The target is a bacterial PqqD family protein.

Target sequence: MYRKNPRVLETDLAHELILLDPGTGEMFSLNETGRRVWRALPADSAIALARELEAALEVDLETAERDVRALLHRLRASDLIQAE

Starting nanobody, numbered sequentially along its chain: QVQLVESGGGMVQPGGSLRLSCAASGFVSGILFDAWVRRAPGKGPEWVSTIHVSLGTTYYADSVKGRFTISRDNAKNTLYLQMNSLKPEDTALYYCARLVFRGSGEISRPRTYWGQGTQVTVSS

Predicted complex (target, then binder):
């Protein structure tokens, strides 16, 4: 189970989503792929997200799952999402 | 190369007001945000407020909402923090920062430029 950290603030720009963690003051930019993953949260699993991205981005499931898992790892390492 | 210089700190009684300034010089391209961060004695950095340089969208830490106002004069390339209803817990060294996004990859961090800080002391 993956979900957004509820404290994170968002600013939607034309080509990017900006995230701000008010607990640390850190900021991050997500590109369009990252925005789609973020907007699809909460999600039961990485594979559930990968299936959603496969449909939206017309990529194969193996590629989608690998990329989603890598992105979720980076988001969690930055405390932008919570797991379990 | 970006340089930031804060001013306007000082000593004030509880309930008082101060206005901090941060003069920016140098040029950098990208998506720009300016921020205030403070460090109280014996504590780590605490984010105070952020403003999107071009759009003017503002964000505040819960501890300062309703009391502090971040703003910019874009013609002067100067960032401000109006601090009202000051409390002893607002005592800190206040830094301005410029955050620059040039965007690559699915998630990226900004380059951050810092000022030297200006002291704010709130005591009776």
């Amino acid at each position: 189970m993956y979900r957004k950290n509820p404290r994170v603030l968002e600013t939607d720009l034309a080509h990017e989503l900006i995230l701000l963690d008010p607990g640390t003051g850190e900021m991050f930019s997500l590109n369009e792929t990252g925005r789609r993953v973020w907007r699809a949260l909460p999600a039961d699993s990485a594979i559930a997200l990968a299936r959603e991205l496969e449909a939206a981005l017309e990529v194969d499931l193996e590629t989608a799952e690998r990329d989603v898992r890598a992105l979720l790892h980076r988001l969690r390492a930055s405390d932008l999402i919570q797991a379990e | 190369q970006v340089q930031l210089v804060e001013s306007g700190g000082g000593m004030v009684q509880p309930g008082g007001s101060l206005r901090l300034s941060c003069a920016a010089s140098g040029f950098v391209s990208g998506i720009l945000f300016d921020a205030w961060v403070r460090r109280a004695p014996g504590k780590g950095p605490e984010w105070v407020s952020t403003i999107h340089v071009s759009l003017g969208t503002t964000y505040y830490a819960d501890s300062v909402k309703g009391r502090f106002t971040i703003s910019r004069d874009n013609a002067k390339n100067t960032l401000y923090l109006q601090m009202n209803s000051l409390k002893p817990e607002d005592t800190a060294l206040y830094y301005c920062a410029r955050l620059v996004f040039r965007g690559s990859g699915e998630i990226s961090r900004p380059r951050t430029y810092w000022g030297q800080g200006t002291q704010v002391t709130v005591s009776s």

All structures and binding outcomes here are computational predictions, and none has been measured.

## Round 1: Two CDR3 contacts

In the binder's CDR3 loop, L99 touches target M27, while F101 rests against target I18, M27, F28 and S29. What does L99->H/F101->Y do?

Result: Predicted affinity decreases sharply, and no reliable bound structure emerges. Both mutations add polar groups, which may suit this greasy patch poorly.

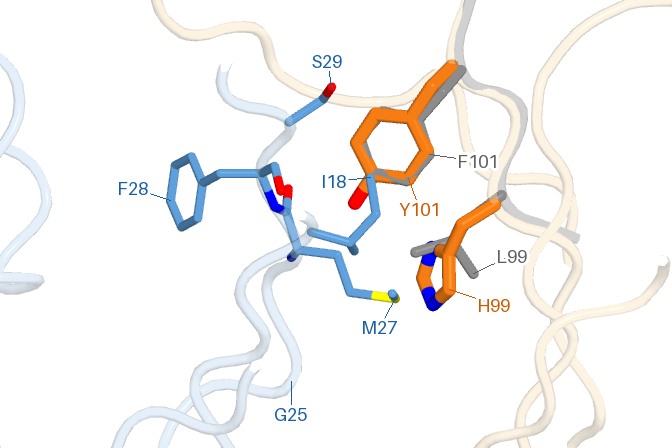
L99->H/F101->Y near target I18, M27 and F28, with old side chains gray, new ones orange and target residues blue. In every panel, a dashed line is a polar contact in that particular model; the text goes by what most predictions agree on, which may be fewer bonds.

## Round 2: A charge and a ring

Binder I107 sits among target F28, L30, L71 and R74, and P110 grazes target M27. How does I107->D/P110->F fare?

Result: The pair is predicted to be very harmful, leaving the binder's placement uncertain. Burying aspartate among hydrophobic residues is a plausible cause.

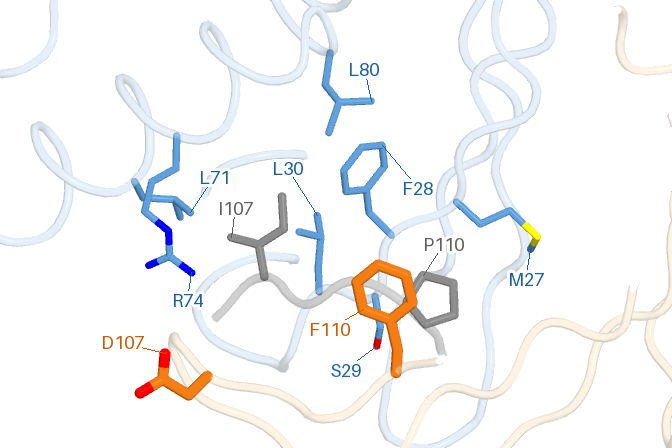
I107->D/P110->F overlaid on the earlier pose, near target M27, F28, L30 and L71.

## Round 3: Moving the aromatics

Binder F33, in CDR1, shares target I18 and M27 with F101, while I107 lies against target L30 and L71. What about F33->I/F101->M/I107->Y?

Result: Predicted affinity is lower. The binder shifts, and Y107 hydrogen-bonds to target S78, but I33 and M101 both lose target M27. Removing two rings there may outweigh the gain.

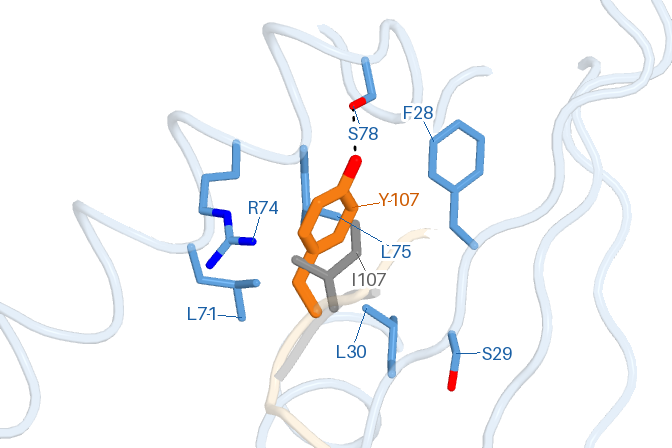
I107->Y among target F28, L30, L75 and S78.

## Round 4: CDR2 and CDR3 together

Binder Y59 touches target L9 and L20 and hydrogen-bonds to T11. R109 forms a salt bridge with target E26, and P110 skims target M27. What follows from Y59->F/R109->K/P110->G?

Result: This is computed to be unfavorable. K109 keeps the bridge and G110 gains a backbone bond to target M27, but F59 loses its hydrogen bond. That loss, or a floppier loop, may be responsible.

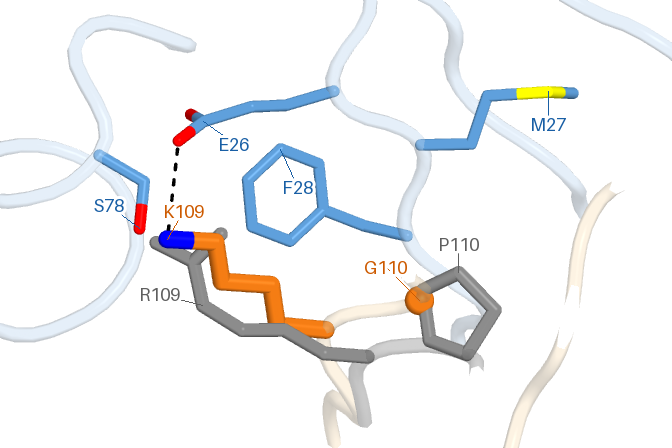
R109->K/P110->G beside target E26, M27 and F28.

## Round 5: Along the backbone

The backbones of binder G105 and S108 hydrogen-bond to target N31 and S29 respectively, and F101 covers target M27. How does F101->Y/G105->P/S108->Y compare?

Result: It is predicted to diminish binding greatly, and the complex cannot be modelled confidently. Proline might distort the loop, or the tyrosines might crowd it.

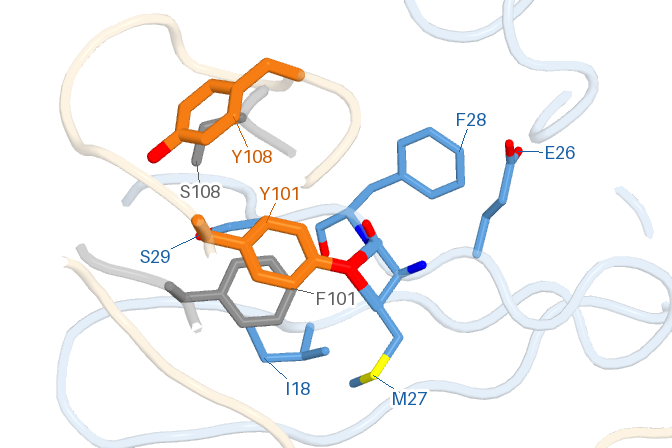
F101->Y/S108->Y near target I18, M27 and S29.

## Round 6: Three conservative swaps

Binder T50 and F101 both touch target M27. E106 contacts target N31, T33 and L71 and pairs with the charge of R74. What does T50->V/F101->Y/E106->D bring?

Result: Predicted affinity is far lower, with no dependable pose. All three variants containing Y101 behave this way, hinting that its hydroxyl fits badly, though it is never tested alone.

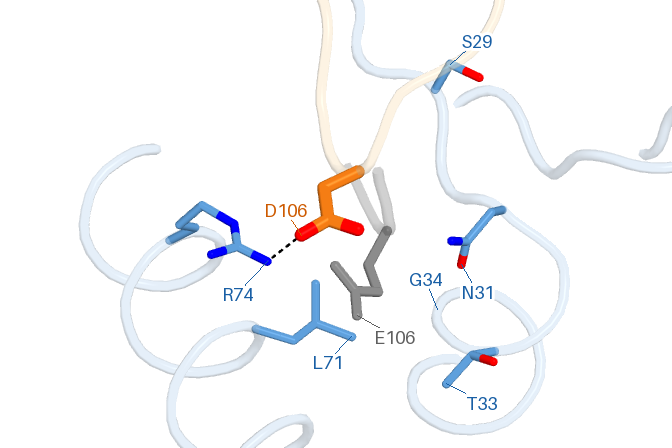
E106->D near target N31, T33, L71 and R74.

## Round 7: Smaller side chains

Binder L55 only brushes target L13, while E106 holds the salt bridge to target R74. What happens with L55->G/E106->A?

Result: Predicted affinity increases, and this becomes the working design. A106 loses the bridge but keeps its backbone bond to target N31 and its contact with L71. Binder Y59 gains a bond to the backbone of target E10, and I107 reaches target L75, so trimming may let the binder settle more closely.

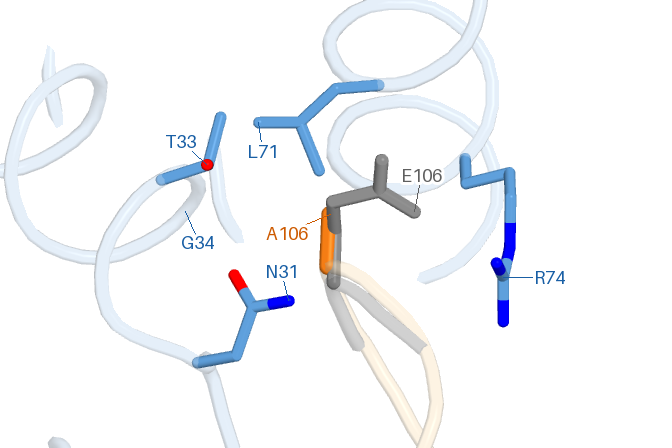
E106->A beside target N31, L71 and R74.

## Round 8: Phenylalanine and proline

Binder A106 touches target L71, and R109 contacts target E26 and F28. Where does A106->F/R109->P lead?

Result: The pair is predicted to boost binding and is carried forward. F106 spreads across target T33, D67 and L71, while P109 touches target F28 without a salt bridge. Wider packing or a stiffer loop could explain the gain.

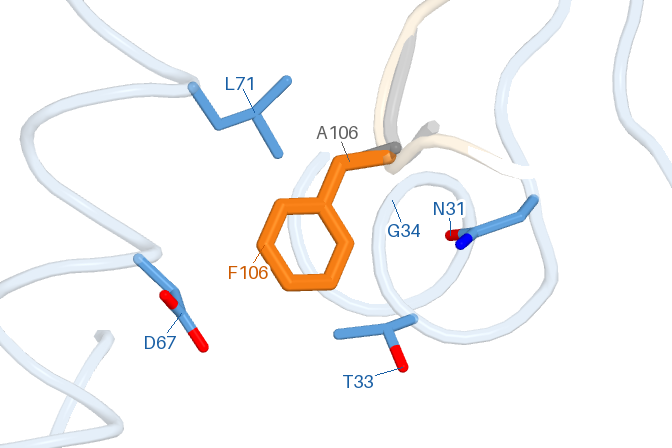
A106->F against target T33, D67 and L71.

## Round 9: Shifting the loop's charge

Binder G105 bonds to target N31 through its backbone, F106 covers target T33, D67 and L71, and R111 has no lasting contact. What about G105->D/F106->A/R111->L?

Result: Predicted affinity is higher, giving a new working design. D105 keeps the backbone bond, A106 touches less than phenylalanine did, and L111 makes no steady contact. These contacts do not explain the improvement.

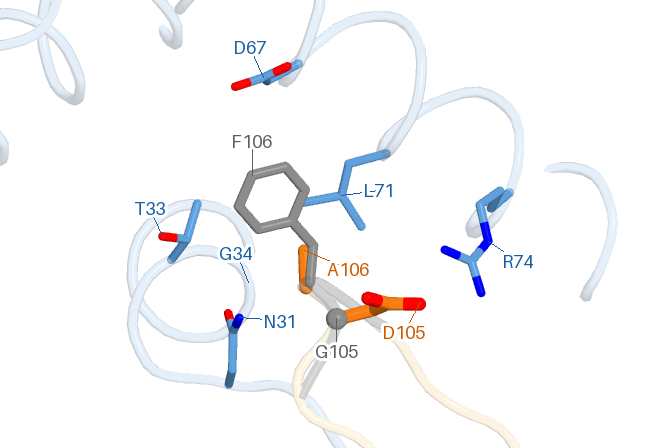
G105->D/F106->A near target N31, L71 and R74.

## Round 10: More bulk in CDR3

Binder F101 and I107 both meet target F28, and the S104 backbone bonds to target N31. What does F101->W/S104->Q/I107->F do?

Result: It is computed to be strongly unfavorable, with no trustworthy placement. The larger side chains may overfill spaces that are already snug.

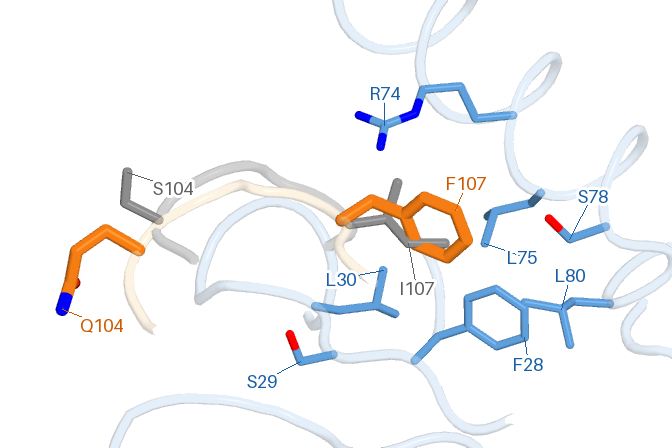
S104->Q/I107->F with target F28, L30, R74 and L75.

## Round 11: Threonine and proline

Binder G55 has no steady partner, while A106 meets target N31 and L71. How does G55->T/A106->P fare?

Result: Predicted affinity decreases. Contacts at both positions are unchanged and offer no explanation, though both mutations restrict backbone freedom.

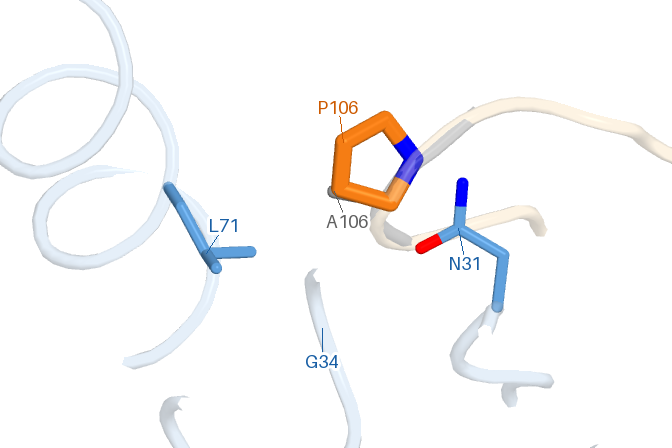
A106->P beside target N31, G34 and L71.

## Round 12: Two tyrosines and a glutamate

The backbones of binder S104 and D105 bond to target N31, and I107 nestles among target F28, L30, L71, R74 and L75. What comes of S104->Y/D105->E/I107->Y?

Result: The set is predicted to be very harmful. Y107 hydrogen-bonds to target S78, but both it and A106 lose target L71, and Y104 loses the N31 bond. The rings may push the loop out of place.

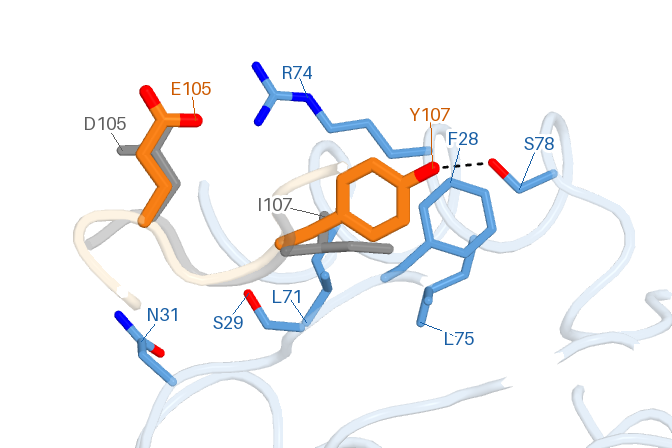
D105->E/I107->Y near target N31, L71 and S78.

## Round 13: Either side of I107

Binder A106 and S108 pair backbone to backbone with target N31 and S29, and A106 also touches target L71. What does A106->H/S108->L change?

Result: Predicted affinity is much lower. The backbone bonds survive, H106 adds a bond to target N31, and D105 gains a salt bridge to target R74. However, H106 loses target L71, and the polar gains may be poor compensation.

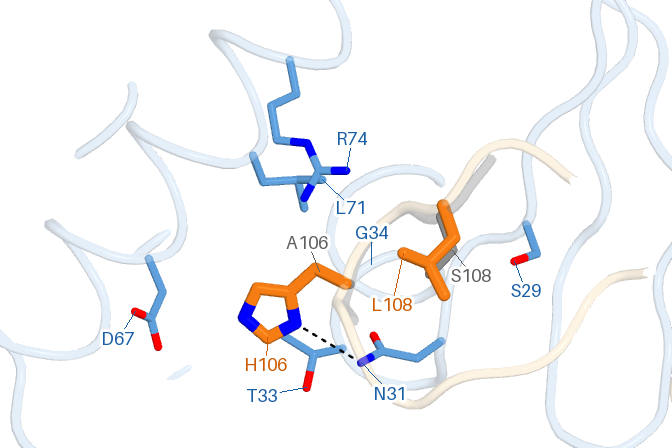
A106->H/S108->L near target S29, N31, T33 and L71.

## Round 14: Glycine and alanine

Binder F101 spans target I18, M27, F28 and S29, and S104 bonds to target N31. What happens with F101->G/S104->A?

Result: Predicted affinity decreases steeply, and no convincing complex forms. Alanine can still make backbone bonds, so the missing ring is the likelier cause.

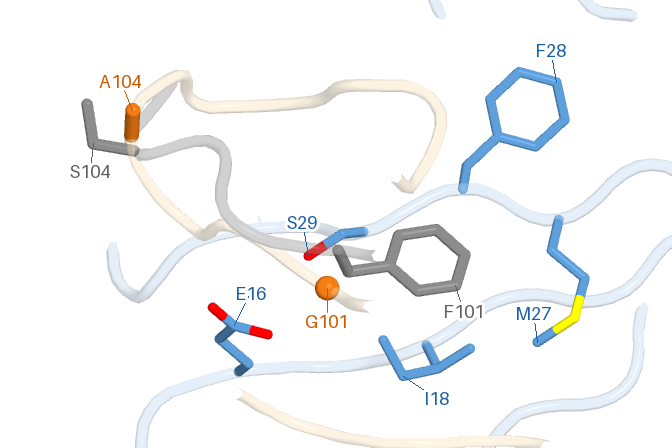
F101->G/S104->A with target I18, M27, F28 and S29.

## Round 15: Serine and glutamate

Binder H52, in CDR2, leans on target L13, and A106 on target L71. How does H52->S/A106->E compare?

Result: This is predicted to diminish binding greatly, and the pose is unresolved. Serine may be too short to reach target L13, and glutamate restores a charge removed in round 7.

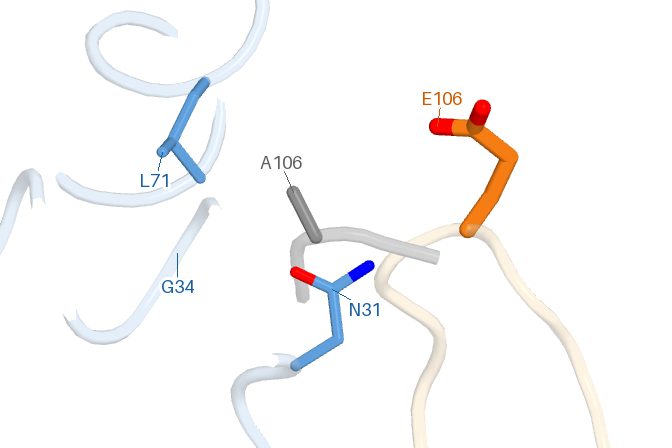
A106->E overlaid on the earlier pose, near target N31, G34 and L71.

## Round 16: Adding a lysine

Binder H52, L99 and A106 touch target L13, M27 and L71 respectively. What about H52->S/L99->K/A106->E?

Result: The trio is computed to be highly unfavorable. K99 bonds to the backbone of target M27, but S52 loses target L13, and E106 leaves target L71 and lies near D67. Lost packing and repulsion between the acids probably contribute.

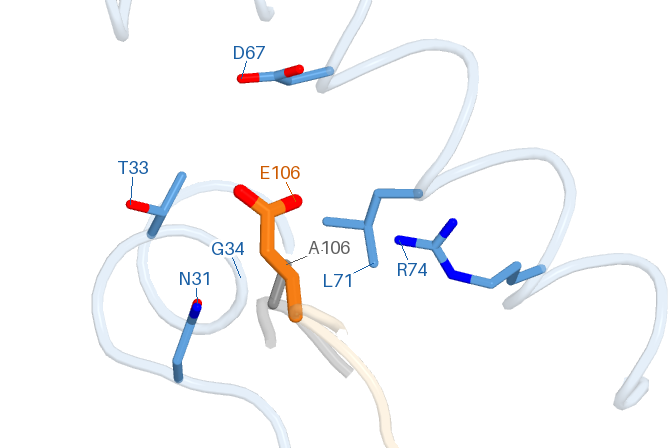
A106->E near target T33, D67 and L71.

## Round 17: One mutation per loop

Binder V28 and G55 lack steady contacts, and P109 now only grazes target M27, F28 and R74. What does V28->T/G55->L/P109->R do?

Result: Predicted affinity is far lower. R109 regains its salt bridge to target E26, but H52 loses target L13, which L55 now brushes, and Y59 loses its bond to target E10. Leucine may disturb CDR2, or CDR3 may miss proline's rigidity.

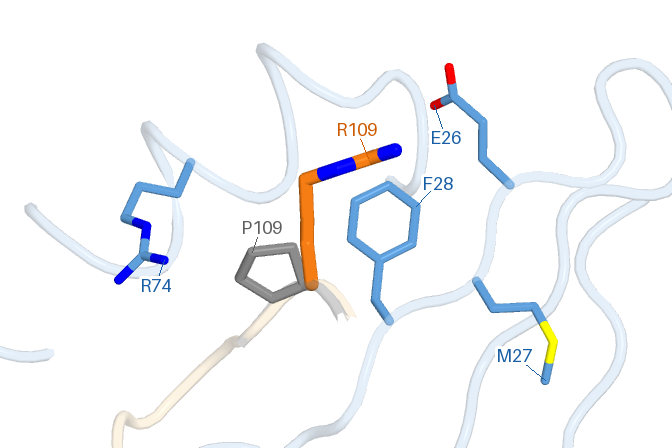
P109->R beside target E26, M27 and F28.

## The overall best

The working design from round 9 finishes on top. It carries L55->G/G105->D/E106->A/R109->P/R111->L, and its predicted affinity is far higher than that of the starting nanobody.

Final sequence: QVQLVESGGGMVQPGGSLRLSCAASGFVSGILFDAWVRRAPGKGPEWVSTIHVSGGTTYYADSVKGRFTISRDNAKNTLYLQMNSLKPEDTALYYCARLVFRGSDAISPPLTYWGQGTQVTVSS

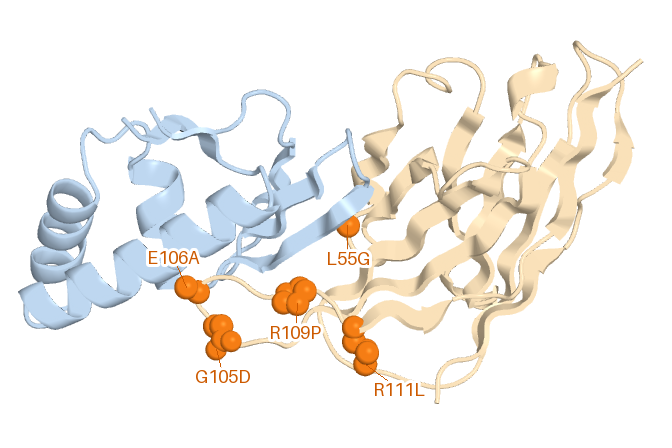
The final complex, with the target pale blue, the binder pale orange and side chains that differ from the start as orange spheres.

## What this target wants

The predictions favor closely fitting hydrophobic side chains, although every round combines mutations, so individual preferences are inferences. Binder F33 and F101, helped by T50 and L99, cover the target patch around I18 and M27. Binder I107 suits the space between the target's strand residues F28 and L30 and helix residues L71 and L75. Binder I31 and H52 cover target L13, W47 rests on target L20, and Y59 adds both a ring and hydrogen bonds.

Binder positions 104 to 106 and 108 hold target N31 and S29 through backbone bonds. The favored designs have alanine or phenylalanine at 106, touching target L71, and the best combines glycine at 55 with proline at 109.

The predictions argue against replacing binder F101, putting a charge or an aromatic ring at 107, or placing an acid at 106. They also discourage giving up packing for extra salt bridges or hydrogen bonds, since the best design sheds both of its starting salt bridges.